# Mutating a nanobody against a DnaD domain-containing protein

Our target is a DnaD domain-containing protein from Bacillota.

Target sequence: MAKKDPWNEPWFNQVAWLFAHLEDLHLDAREALIALLILDANAHNLPISPEVFAAKAKISEEEVDTIFNILSSRGYLKIDVVQGKVCFLMDGLMKNANPSGVSLSKSIISDFEEEFGRDLSVFEMQKILDLCETFGERQVVCALNEAVVYDKKSLNYIENVLVSWRNKGLSTEELESGKR

Starting nanobody, numbered sequentially along the chain: EVQLVESGGGLVEAGGSLRLSCVASGLTSGIFSYAWFRQVPGQEREFVSHINLLMDLTYYADSVKGRFTISRDNAKNAMYLQMNELKPDDTAVYYCAANKPYGVNYDDPSQYDFWGQGTQVTVSS

This is the structural model for those sequences.
């Protein structure tokens, strides 16, 4: 099936995503900071400035260049020419994230535990599984992401979001593209 | 698309100097690195020098450090290699290359996107 990558959707918070998935990526602290600085510059349509990044990270420009090479070699960063302009593409972060060996169902449970900051009860896990059966796992992931954005981390809120979306007749593809 | 044209090669006596030029045309606003490689017939291309335009950093093969200097002129879309204290061992065809992808070694000729046709440098004893 064709999968829509949400990375470039206008509603997608790339910085929040990176913070939420640091353990799924091969990044040390300096590498993560430089990745965040790239994401921030891209979000504001600012040119990438190795001098500014070096100053903010308190490292040399040579170390910034080394980190760009590291991020590129790991598939996280692609420096490419688009319409005659050098662009720092970071969608490779999501494409090459490696969740720690959990099944798809275990991955969604883990995502909920991570965002809620605690283990889920058996009843809570069953509720999430019931939501996935009713609305589809992809829509439940979208609803979790929405709850994270608005800091409304409850299963009742997430269920209400899913019901609201169904009442509006929104398809999975529309929800992944950012329609609300 | 980028096209690269080298010039400035020729015959020079050992100890002499030459300055190679590489002029870029086409989508030159997308160039973020240049390199020089050289090749003796029957041998693989050998790394000489690299300039990273994003970081303004230069790199050299050990055999040419202190004798060769890579530089650029943005107004002319040109890159230069100043070669001093030339030795017979520097005799080769010199190639200009552009745009090394990040994440790969700058001294690997297979990694560069664009290449010129080369200019002959001959250093006599």
């Amino acid at each position: 099936m064709a999968k829509k990558d949400p990375w470039n959707e206008p509603w997608f918070n790339q910085v929040a995503w990176l913070f939420a998935h640091l353990e799924d990526l091969h990044l040390d602290a300096r590498e993560a900071l430089i990745a965040l600085l790239i994401l921030d510059a891209n979000a504001h349509n600012l040119p990438i400035s190795p001098e500014v990044f070096a100053a903010k990270a308190k490292i040399s420009e040579e170390e910034v260049d080394t980190i760009f090479n590291i991020l590129s070699s790991r598939g996280y960063l692609k420096i490419d020419v688009v319409q005659g302009k050098v662009c720092f593409l970071m969608d490779g972060l999501m494409k090459n994230a490696n969740p720690s060996g959990v099944s798809l169902s275990k991955s969604i449970i883990s995502d909920f535990e991570e965002e809620f900051g605690r283990d889920l009860s058996v009843f809570e896990m069953q509720k999430i599984l019931d939501l996935c059966e009713t609305f589809g796992e992809r829509q439940v992931v979208c609803a979790l992401n929405e709850a994270v954005v608005y800091d409304k981390k409850s299963l009742n809120y997430i269920e209400n979001v899913l019901v609201s979306w169904r009442n509006k007749g929104l398809s999975t593809e529309e929800l992944e593209s950012g329609k609300r | 698309e980028v096209q690269l044209v080298e010039s400035g090669g020729g015959l020079v006596e050992a100890g002499g100097s030459l300055r190679l030029s590489c002029v870029a045309s086409g989508l030159t606003s997308g160039i973020f690195s240049y390199a020089w490689f050289r090749q003796v017939p029957g041998q693989e291309r050998e790394f000489v020098s690299h300039i990273n335009l994003l970081m303004d950093l230069t790199y050299y093969a050990d055999s040419v450090k202190g004798r060769f200097t890579i530089s650029r002129d943005n107004a002319k879309n040109a890159m230069y290699l100043q070669m001093n204290e030339l030795k017979p061992d520097d005799t080769a065809v010199y190639y200009c290359a552009a745009n090394k992808p990040y994440g790969v070694n700058y001294d690997d000729p297979s990694q560069y996107d664009f290449w010129g046709q080369g200019t002959q440098v001959t250093v006599s004893s």

Every structure and binding effect we discuss is computed, and none comes from a measurement.

## M55N

The M55N variant is predicted to bind far worse than the starting design, our first incumbent. Binder Met55, in CDR2, rests against target Pro50, Glu61, Val64 and Asp65. With asparagine there, no dependable binding pose emerges. A short, polar amide is probably a poor substitute for methionine against proline and valine.

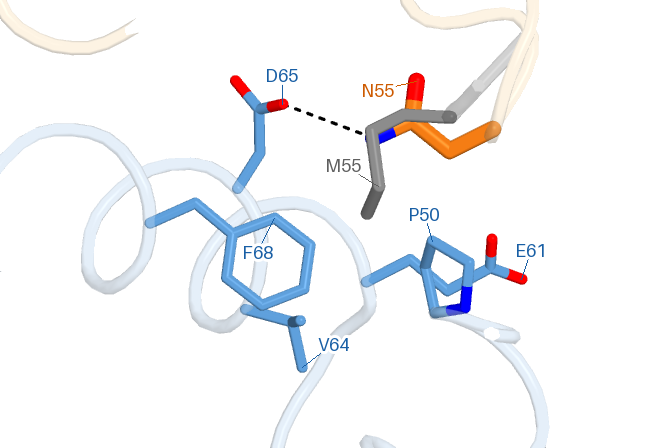
M55N near target Pro50, Glu61, Val64, Asp65 and Phe68, with the old side chain gray, the new one orange and target residues blue. Here and below, any dashes link polar atoms that lie close in one sampled model; the text counts only contacts that most of the models share.

## L54A

Following L54A, we expect the binder to hold the target less tightly than the incumbent does. Next door in CDR2, Leu54 only grazes target Pro50 and Phe88, yet trimming it to alanine leaves the pose uncertain. Its nonpolar bulk may matter more than those light contacts suggest.

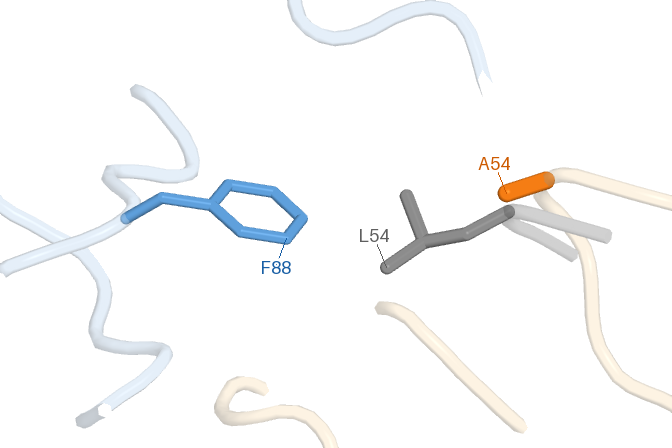
L54A beside target Phe88, with the variant overlaid on the incumbent's pose.

## N99F

With N99F on the binder, predicted affinity falls below the incumbent's. Asn99, in CDR3, just brushes target Val81. You might expect phenylalanine to suit a valine neighbour, but the variant cannot be placed reliably. Perhaps the ring is too large for this part of the loop.

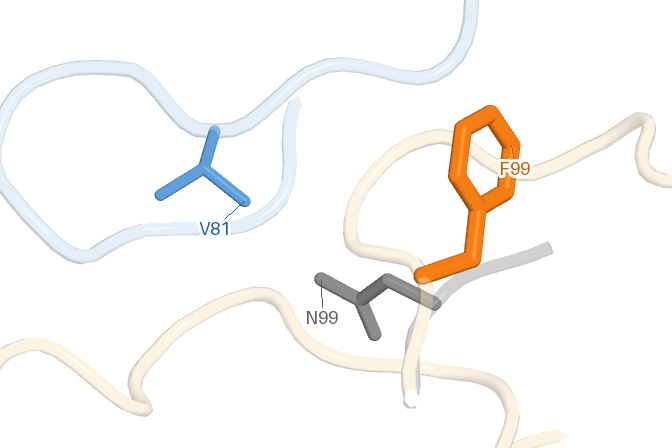
N99F beside target Val81, with the variant overlaid on the incumbent's pose.

## L57R/G103Y

Modelled binding under L57R/G103Y is severely impaired. In the incumbent, CDR2's Leu57 lies against target Asp65, and the backbone of CDR3's Gly103 hydrogen-bonds to target Asn69. The candidate has no well-defined pose. Arginine could in principle pair with the aspartate, while tyrosine might crowd a close backbone approach, but we cannot separate their effects.

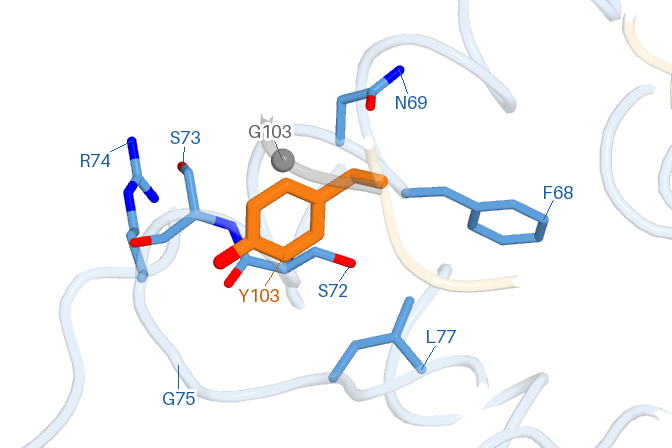
G103Y overlaid on the incumbent's pose, near target Phe68, Asn69, Ser72 and Ser73.

## L54S

The L54S variant's predicted grip is much looser than the incumbent's. Again we remove the binder leucine that skims target Pro50 and Phe88, and again the pose becomes unreliable. Serine fares worse than alanine did, which suggests that polarity adds to the cost of losing bulk.

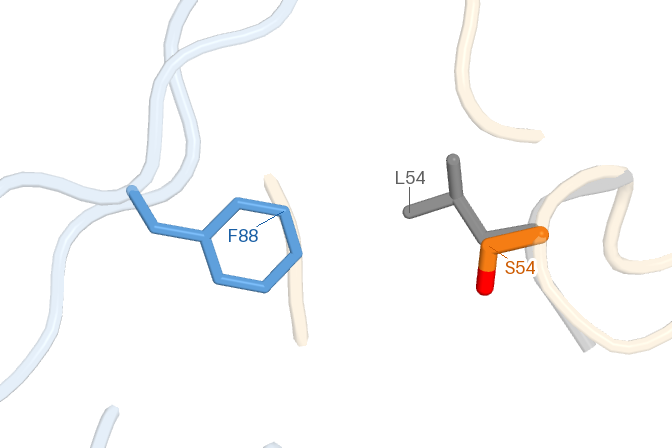
L54S beside target Phe88, with the variant overlaid on the incumbent's pose.

## S29G/N99Y

For S29G/N99Y, we expect binding to drop sharply relative to the incumbent. Ser29, in CDR1, hydrogen-bonds to the backbone of target Gly84, and glycine has no hydroxyl to offer. Meanwhile, binder position 99 receives another aromatic ring near target Val81. No trustworthy pose results, and either mutation could be responsible.

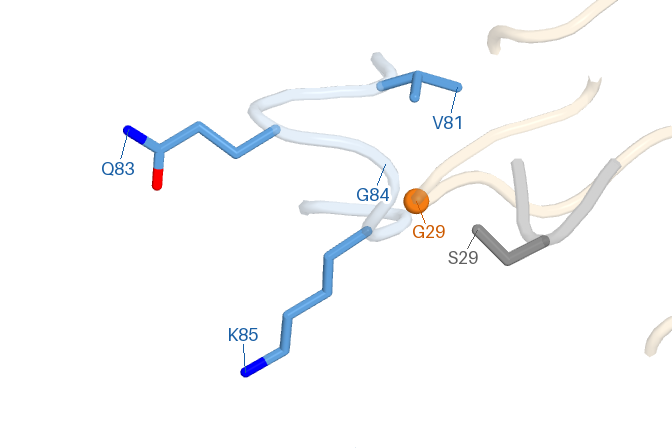
S29G overlaid on the incumbent's pose, near target Val81, Gln83, Gly84 and Lys85.

## F32Y

The F32Y variant is predicted to bind about as well as the incumbent. Phe32, in CDR1, leans on Val86 in a target strand. Tyrosine keeps that contact and also reaches target Ile79. Either ring seems to suit this nonpolar surface, but the added contact brings no clear benefit, so we keep the starting design.

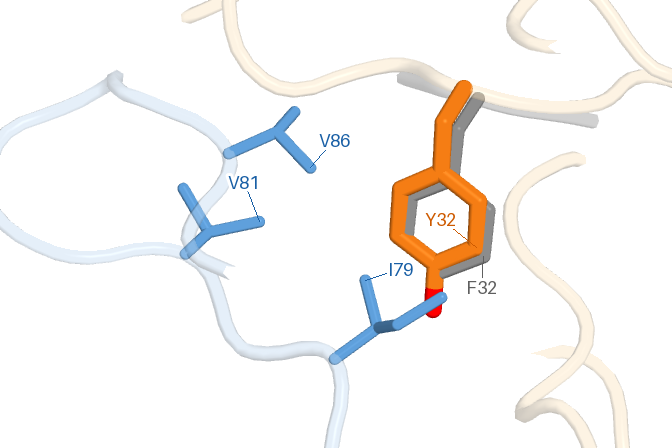
F32Y beside target Ile79, Val81 and Val86.

## G103L

Following G103L, the binder is expected to bind far less tightly. This time the CDR3 glycine changes alone, and that is enough to unsettle the pose. Its backbone hydrogen bond to target Asn69 brings it close to a helix. A bulky side chain may not fit there, or the loop may need glycine's conformational freedom.

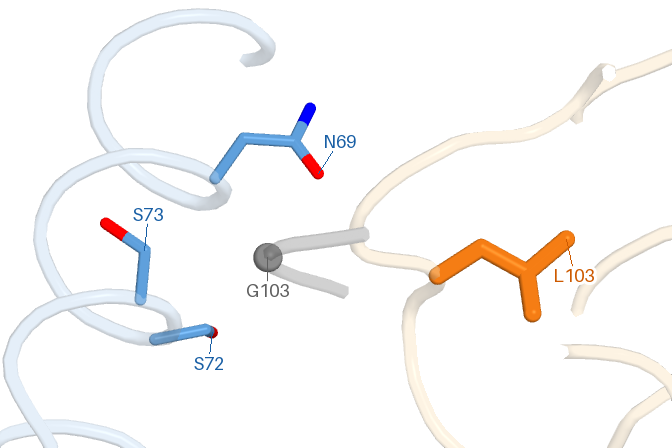
G103L overlaid on the incumbent's pose, near target Asn69, Ser72 and Ser73.

## Y102D

With Y102D, computed affinity falls far below the incumbent's. Look at what CDR3's Tyr102 does: it hydrogen-bonds to target Asp65 and nestles against that residue, Phe68, Asn69 and Ile79. Aspartate gives up the ring and would bring a negative charge toward Asp65. Both changes plausibly explain why no convincing pose remains.

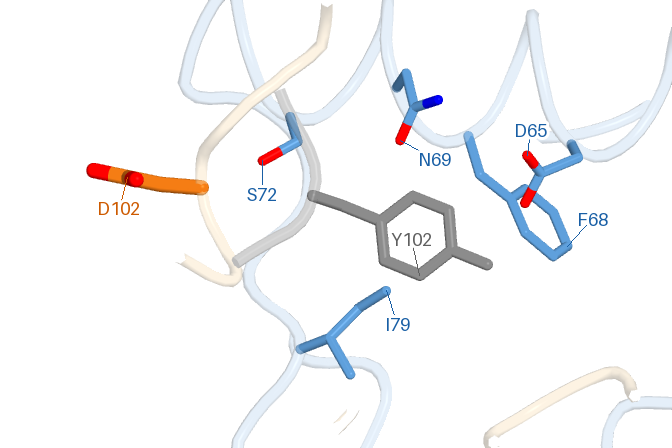
Y102D among target Asp65, Phe68, Asn69, Ser72 and Ile79.

## M55F/Y106R

Predicted binding under M55F/Y106R is improved, and this candidate becomes the incumbent. The pose shifts. Binder Phe55 keeps methionine's contact with target Pro50 but trades Glu61, Val64 and Asp65 for Phe68 and Phe88, putting a ring among rings.

In CDR3, Tyr106 had no consistent partner, whereas Arg106 forms a salt bridge with target Asp65 and a hydrogen bond to Thr66. Binder Tyr59 also settles against target Glu62. Both mutations make chemical sense, but we cannot divide the credit.

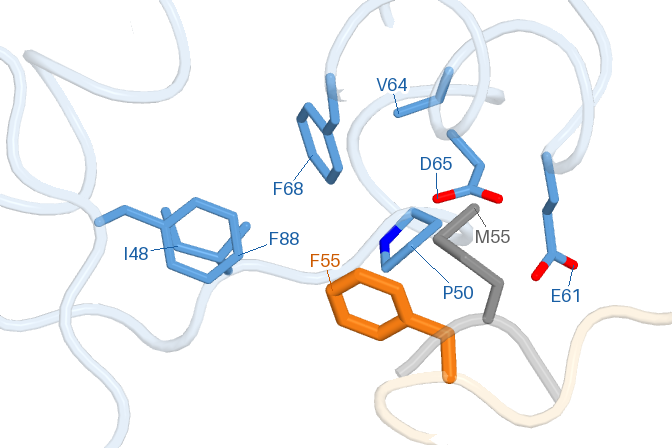
M55F near target Ile48, Pro50, Asp65, Phe68 and Phe88.

## F32S/Y59I

The F32S/Y59I variant's modelled grip is far looser than our new incumbent's. Binder Phe32 now rests on target Ile79, while Tyr59, in CDR2, lies against target Glu62 and hydrogen-bonds to Asp65. Serine offers little nonpolar surface, and isoleucine's side chain cannot hydrogen-bond. The pose becomes doubtful, though we cannot say which change matters more.

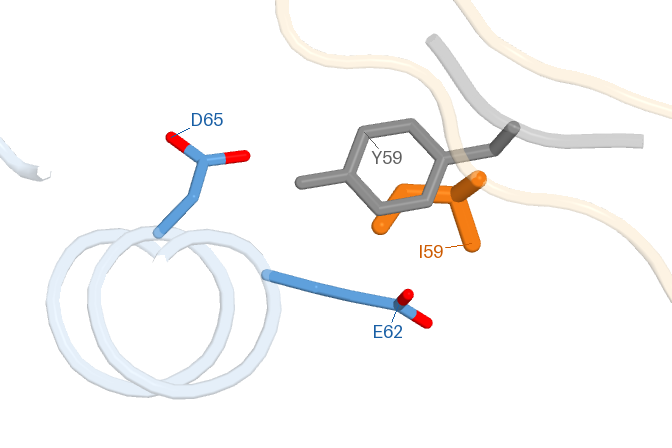
Y59I beside target Glu62 and Asp65.

## Y59R/V104Y

For Y59R/V104Y, binding is expected to increase, and we carry both mutations into a new incumbent. Binder Arg59 loses tyrosine's hydrogen bond and only skims target Glu62 and Asp65, although its charge may suit that acidic neighbourhood. In CDR3, Val104 sat against target Ser73, whereas Tyr104 hydrogen-bonds through its backbone to Asn69.

Elsewhere, binder Pro101 gains contact with target Ile79, and Tyr102 with Asp65. Binder Phe32 leaves Ile79, Leu57 leaves Glu61, and Arg106 loses its bond to Thr66. A better-seated CDR3 may outweigh those losses, but neither mutation is isolated here.

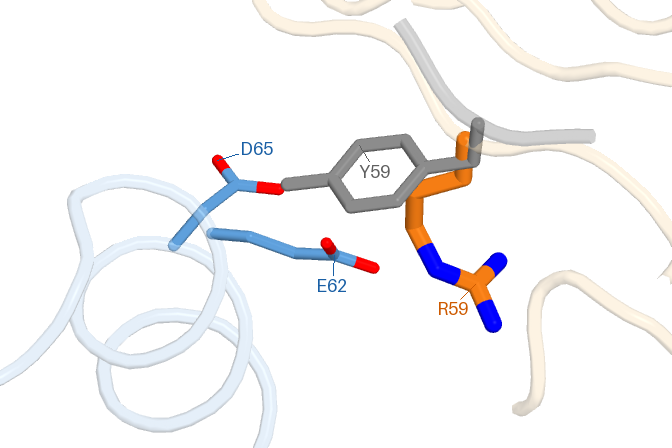
Y59R beside target Glu62 and Asp65.

## N52K/Y102Q

The N52K/Y102Q variant is predicted to bind far worse than the incumbent. Binder Asn52, in CDR2, and Tyr102 both hydrogen-bond to target Asp65, and replacing them leaves no credible pose. Lysine complements the charge but may be too long, while glutamine lacks the ring that meets target Phe68 and Ile79. Either could contribute.

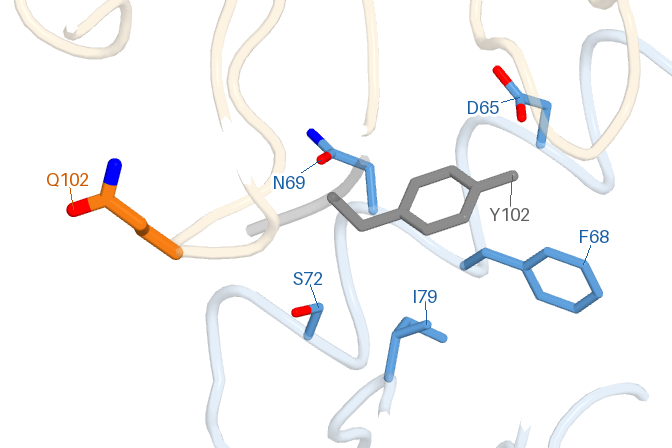
Y102Q overlaid on the incumbent's pose, among target Asp65, Phe68, Asn69 and Ile79.

## L54G/Y102S

Following L54G/Y102S, we expect much weaker binding, and the nanobody changes pose. In the incumbent, Leu54 sits against target Val86, whereas Gly54 only brushes Ile79, Val86 and Phe88. Binder Ser102 leaves the Asp65 site altogether, touching target Glu124 and hydrogen-bonding through its backbone to Arg118.

Binder Ser29 finds hydrogen bonds to target Lys78 and Asp80, and Phe32 swaps Val81 for Phe68. However, binder Phe55 loses Phe88 and Leu57 loses Pro50. The new contacts apparently cannot replace the old ones.

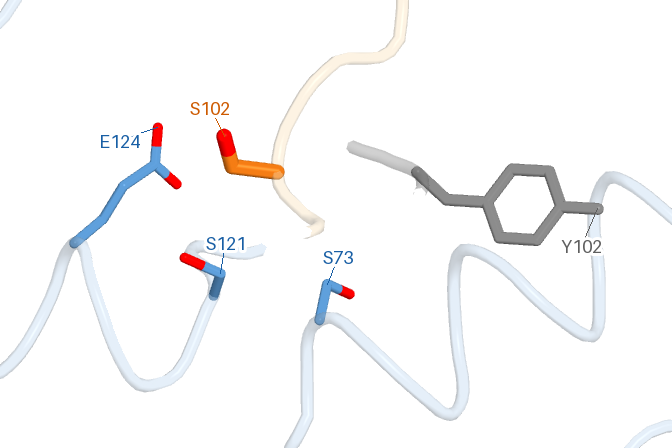
Y102S near target Ser73, Ser121 and Glu124, with the incumbent overlaid on the new pose.

## F32N/R59M

With F32N/R59M, predicted affinity roughly matches the incumbent's, and we keep neither mutation. Binder Phe32 had touched target Val81, and Arg59 had grazed Glu62 and Asp65. Neither replacement makes a lasting contact, though binder Leu57 regains target Glu61. Both positions seem tolerant in this design, so the contacts alone do not explain the large penalty for F32S/Y59I earlier.

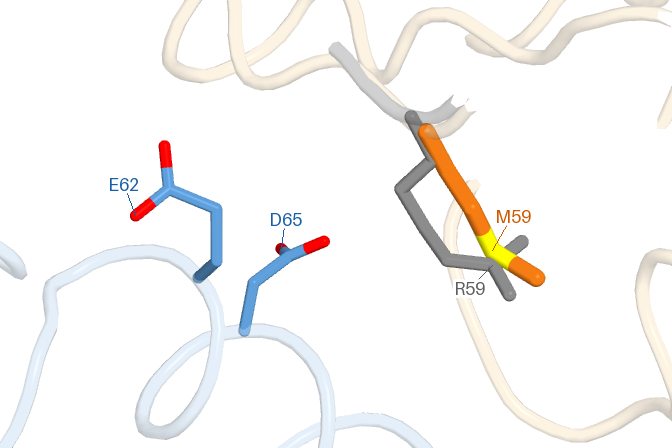
R59M beside target Glu62 and Asp65.

## L57Y/Y102N

Computed binding under L57Y/Y102N is greatly impaired. Binder Tyr57 retains leucine's contacts with target Pro50 and Asp65, and adds contact and a hydrogen bond with Glu61. Binder Asn102, however, has only a backbone-to-backbone hydrogen bond with target Ile79.

As the pose shifts, binder Tyr104 engages Asp65 and Phe32 moves from Val81 to Ile79, while Phe55 loses target Ile48 and Gly103 loses Asn69. Given Y102D, the missing ring is our likelier suspect, although Tyr57 is never tested alone.

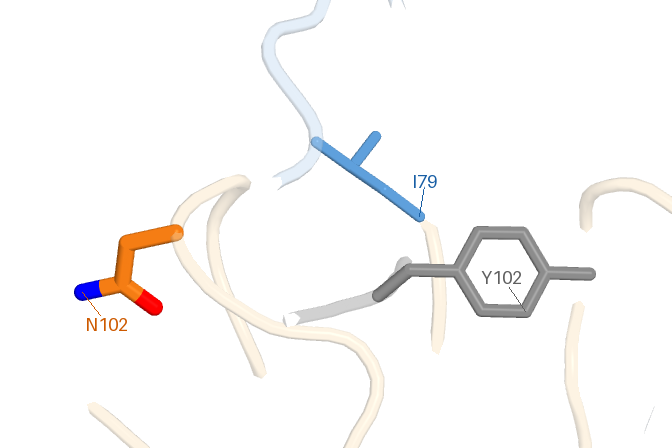
Y102N beside target Ile79, with the incumbent overlaid on the new pose.

## Y104S

The Y104S variant's predicted grip is looser than the incumbent's. The backbone hydrogen bond from binder position 104 to target Asn69 disappears, as does binder Pro101's contact with target Ile79. Serine has the same backbone atoms, so we infer that the tyrosine side chain helps position the loop. That fits the appearance of both contacts when Tyr104 replaced valine.

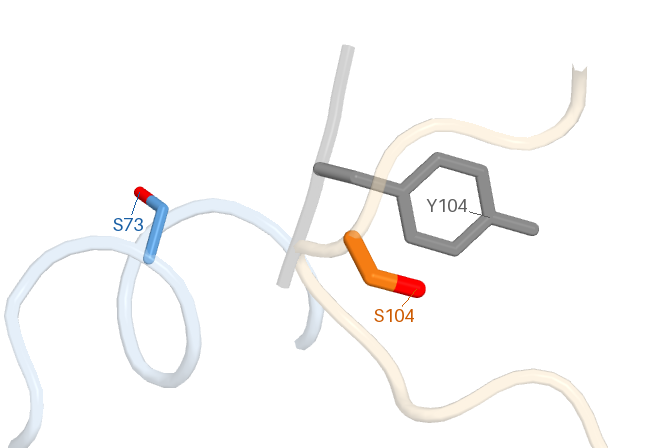
Y104S beside target Ser73.

## Y34M

For Y34M, binding is expected to increase relative to the incumbent, and we keep the mutation. Neither tyrosine nor methionine at this CDR1 position makes a persistent contact with the target, so the contacts do not explain the gain. An effect on the nanobody's internal packing is possible, but that is conjecture.

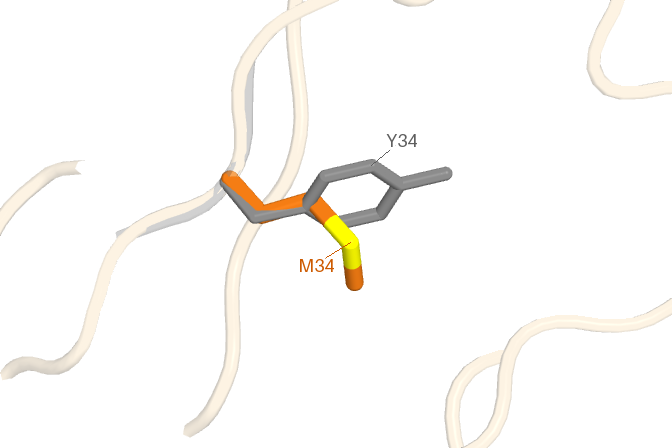
Y34M, with the earlier binder overlaid on the new pose and no target residue close enough to draw.

## The design with Y34M/M55F/Y59R/V104Y/Y106R

That candidate is our best overall. It has a confidently modelled interface and is predicted to bind far better than the starting nanobody.

Its sequence: EVQLVESGGGLVEAGGSLRLSCVASGLTSGIFSMAWFRQVPGQEREFVSHINLLFDLTRYADSVKGRFTISRDNAKNAMYLQMNELKPDDTAVYYCAANKPYGYNRDDPSQYDFWGQGTQVTVSS

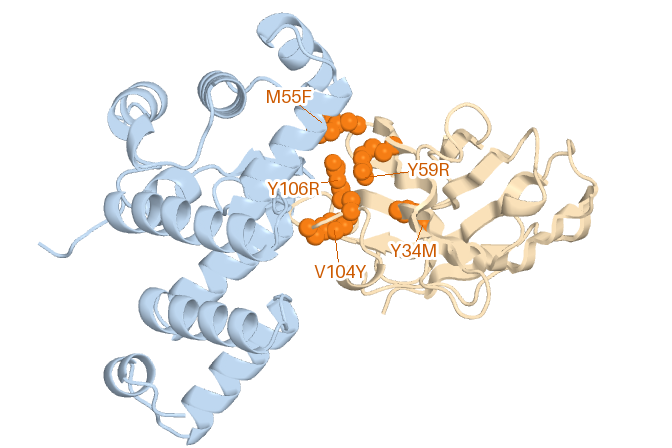
The whole final complex, with the target pale blue, the binder pale orange and side chains that differ from the start as orange spheres.

## What this target wants from a binder

The predictions favor a binder that surrounds target Asp65 with polar partners: hydrogen bonds from Asn52 and Tyr102, and a salt bridge from Arg106. Binder Tyr102 also lays its ring against target Phe68 and Ile79, and every candidate that replaces it fares far worse.

Beside that polar centre, they favor substantial nonpolar side chains in CDR2. Binder Phe55 meets target Ile48, Pro50, Phe68 and Phe88, Leu54 covers Ile79 and Val86, and Leu57 lies along Pro50, Glu61 and Asp65. At target Asn69, they favor backbone hydrogen bonds from CDR3, with glycine at binder position 103 and tyrosine at 104.

Binder Met34 is preferred to tyrosine for reasons we cannot see, and positions 32 and 59 allow some variation, though not every combination. The predictions argue against small or polar residues at binder position 54, asparagine at 55, aromatic rings at 99, bulk at 103, serine at 104 and, most consistently, giving up Tyr102.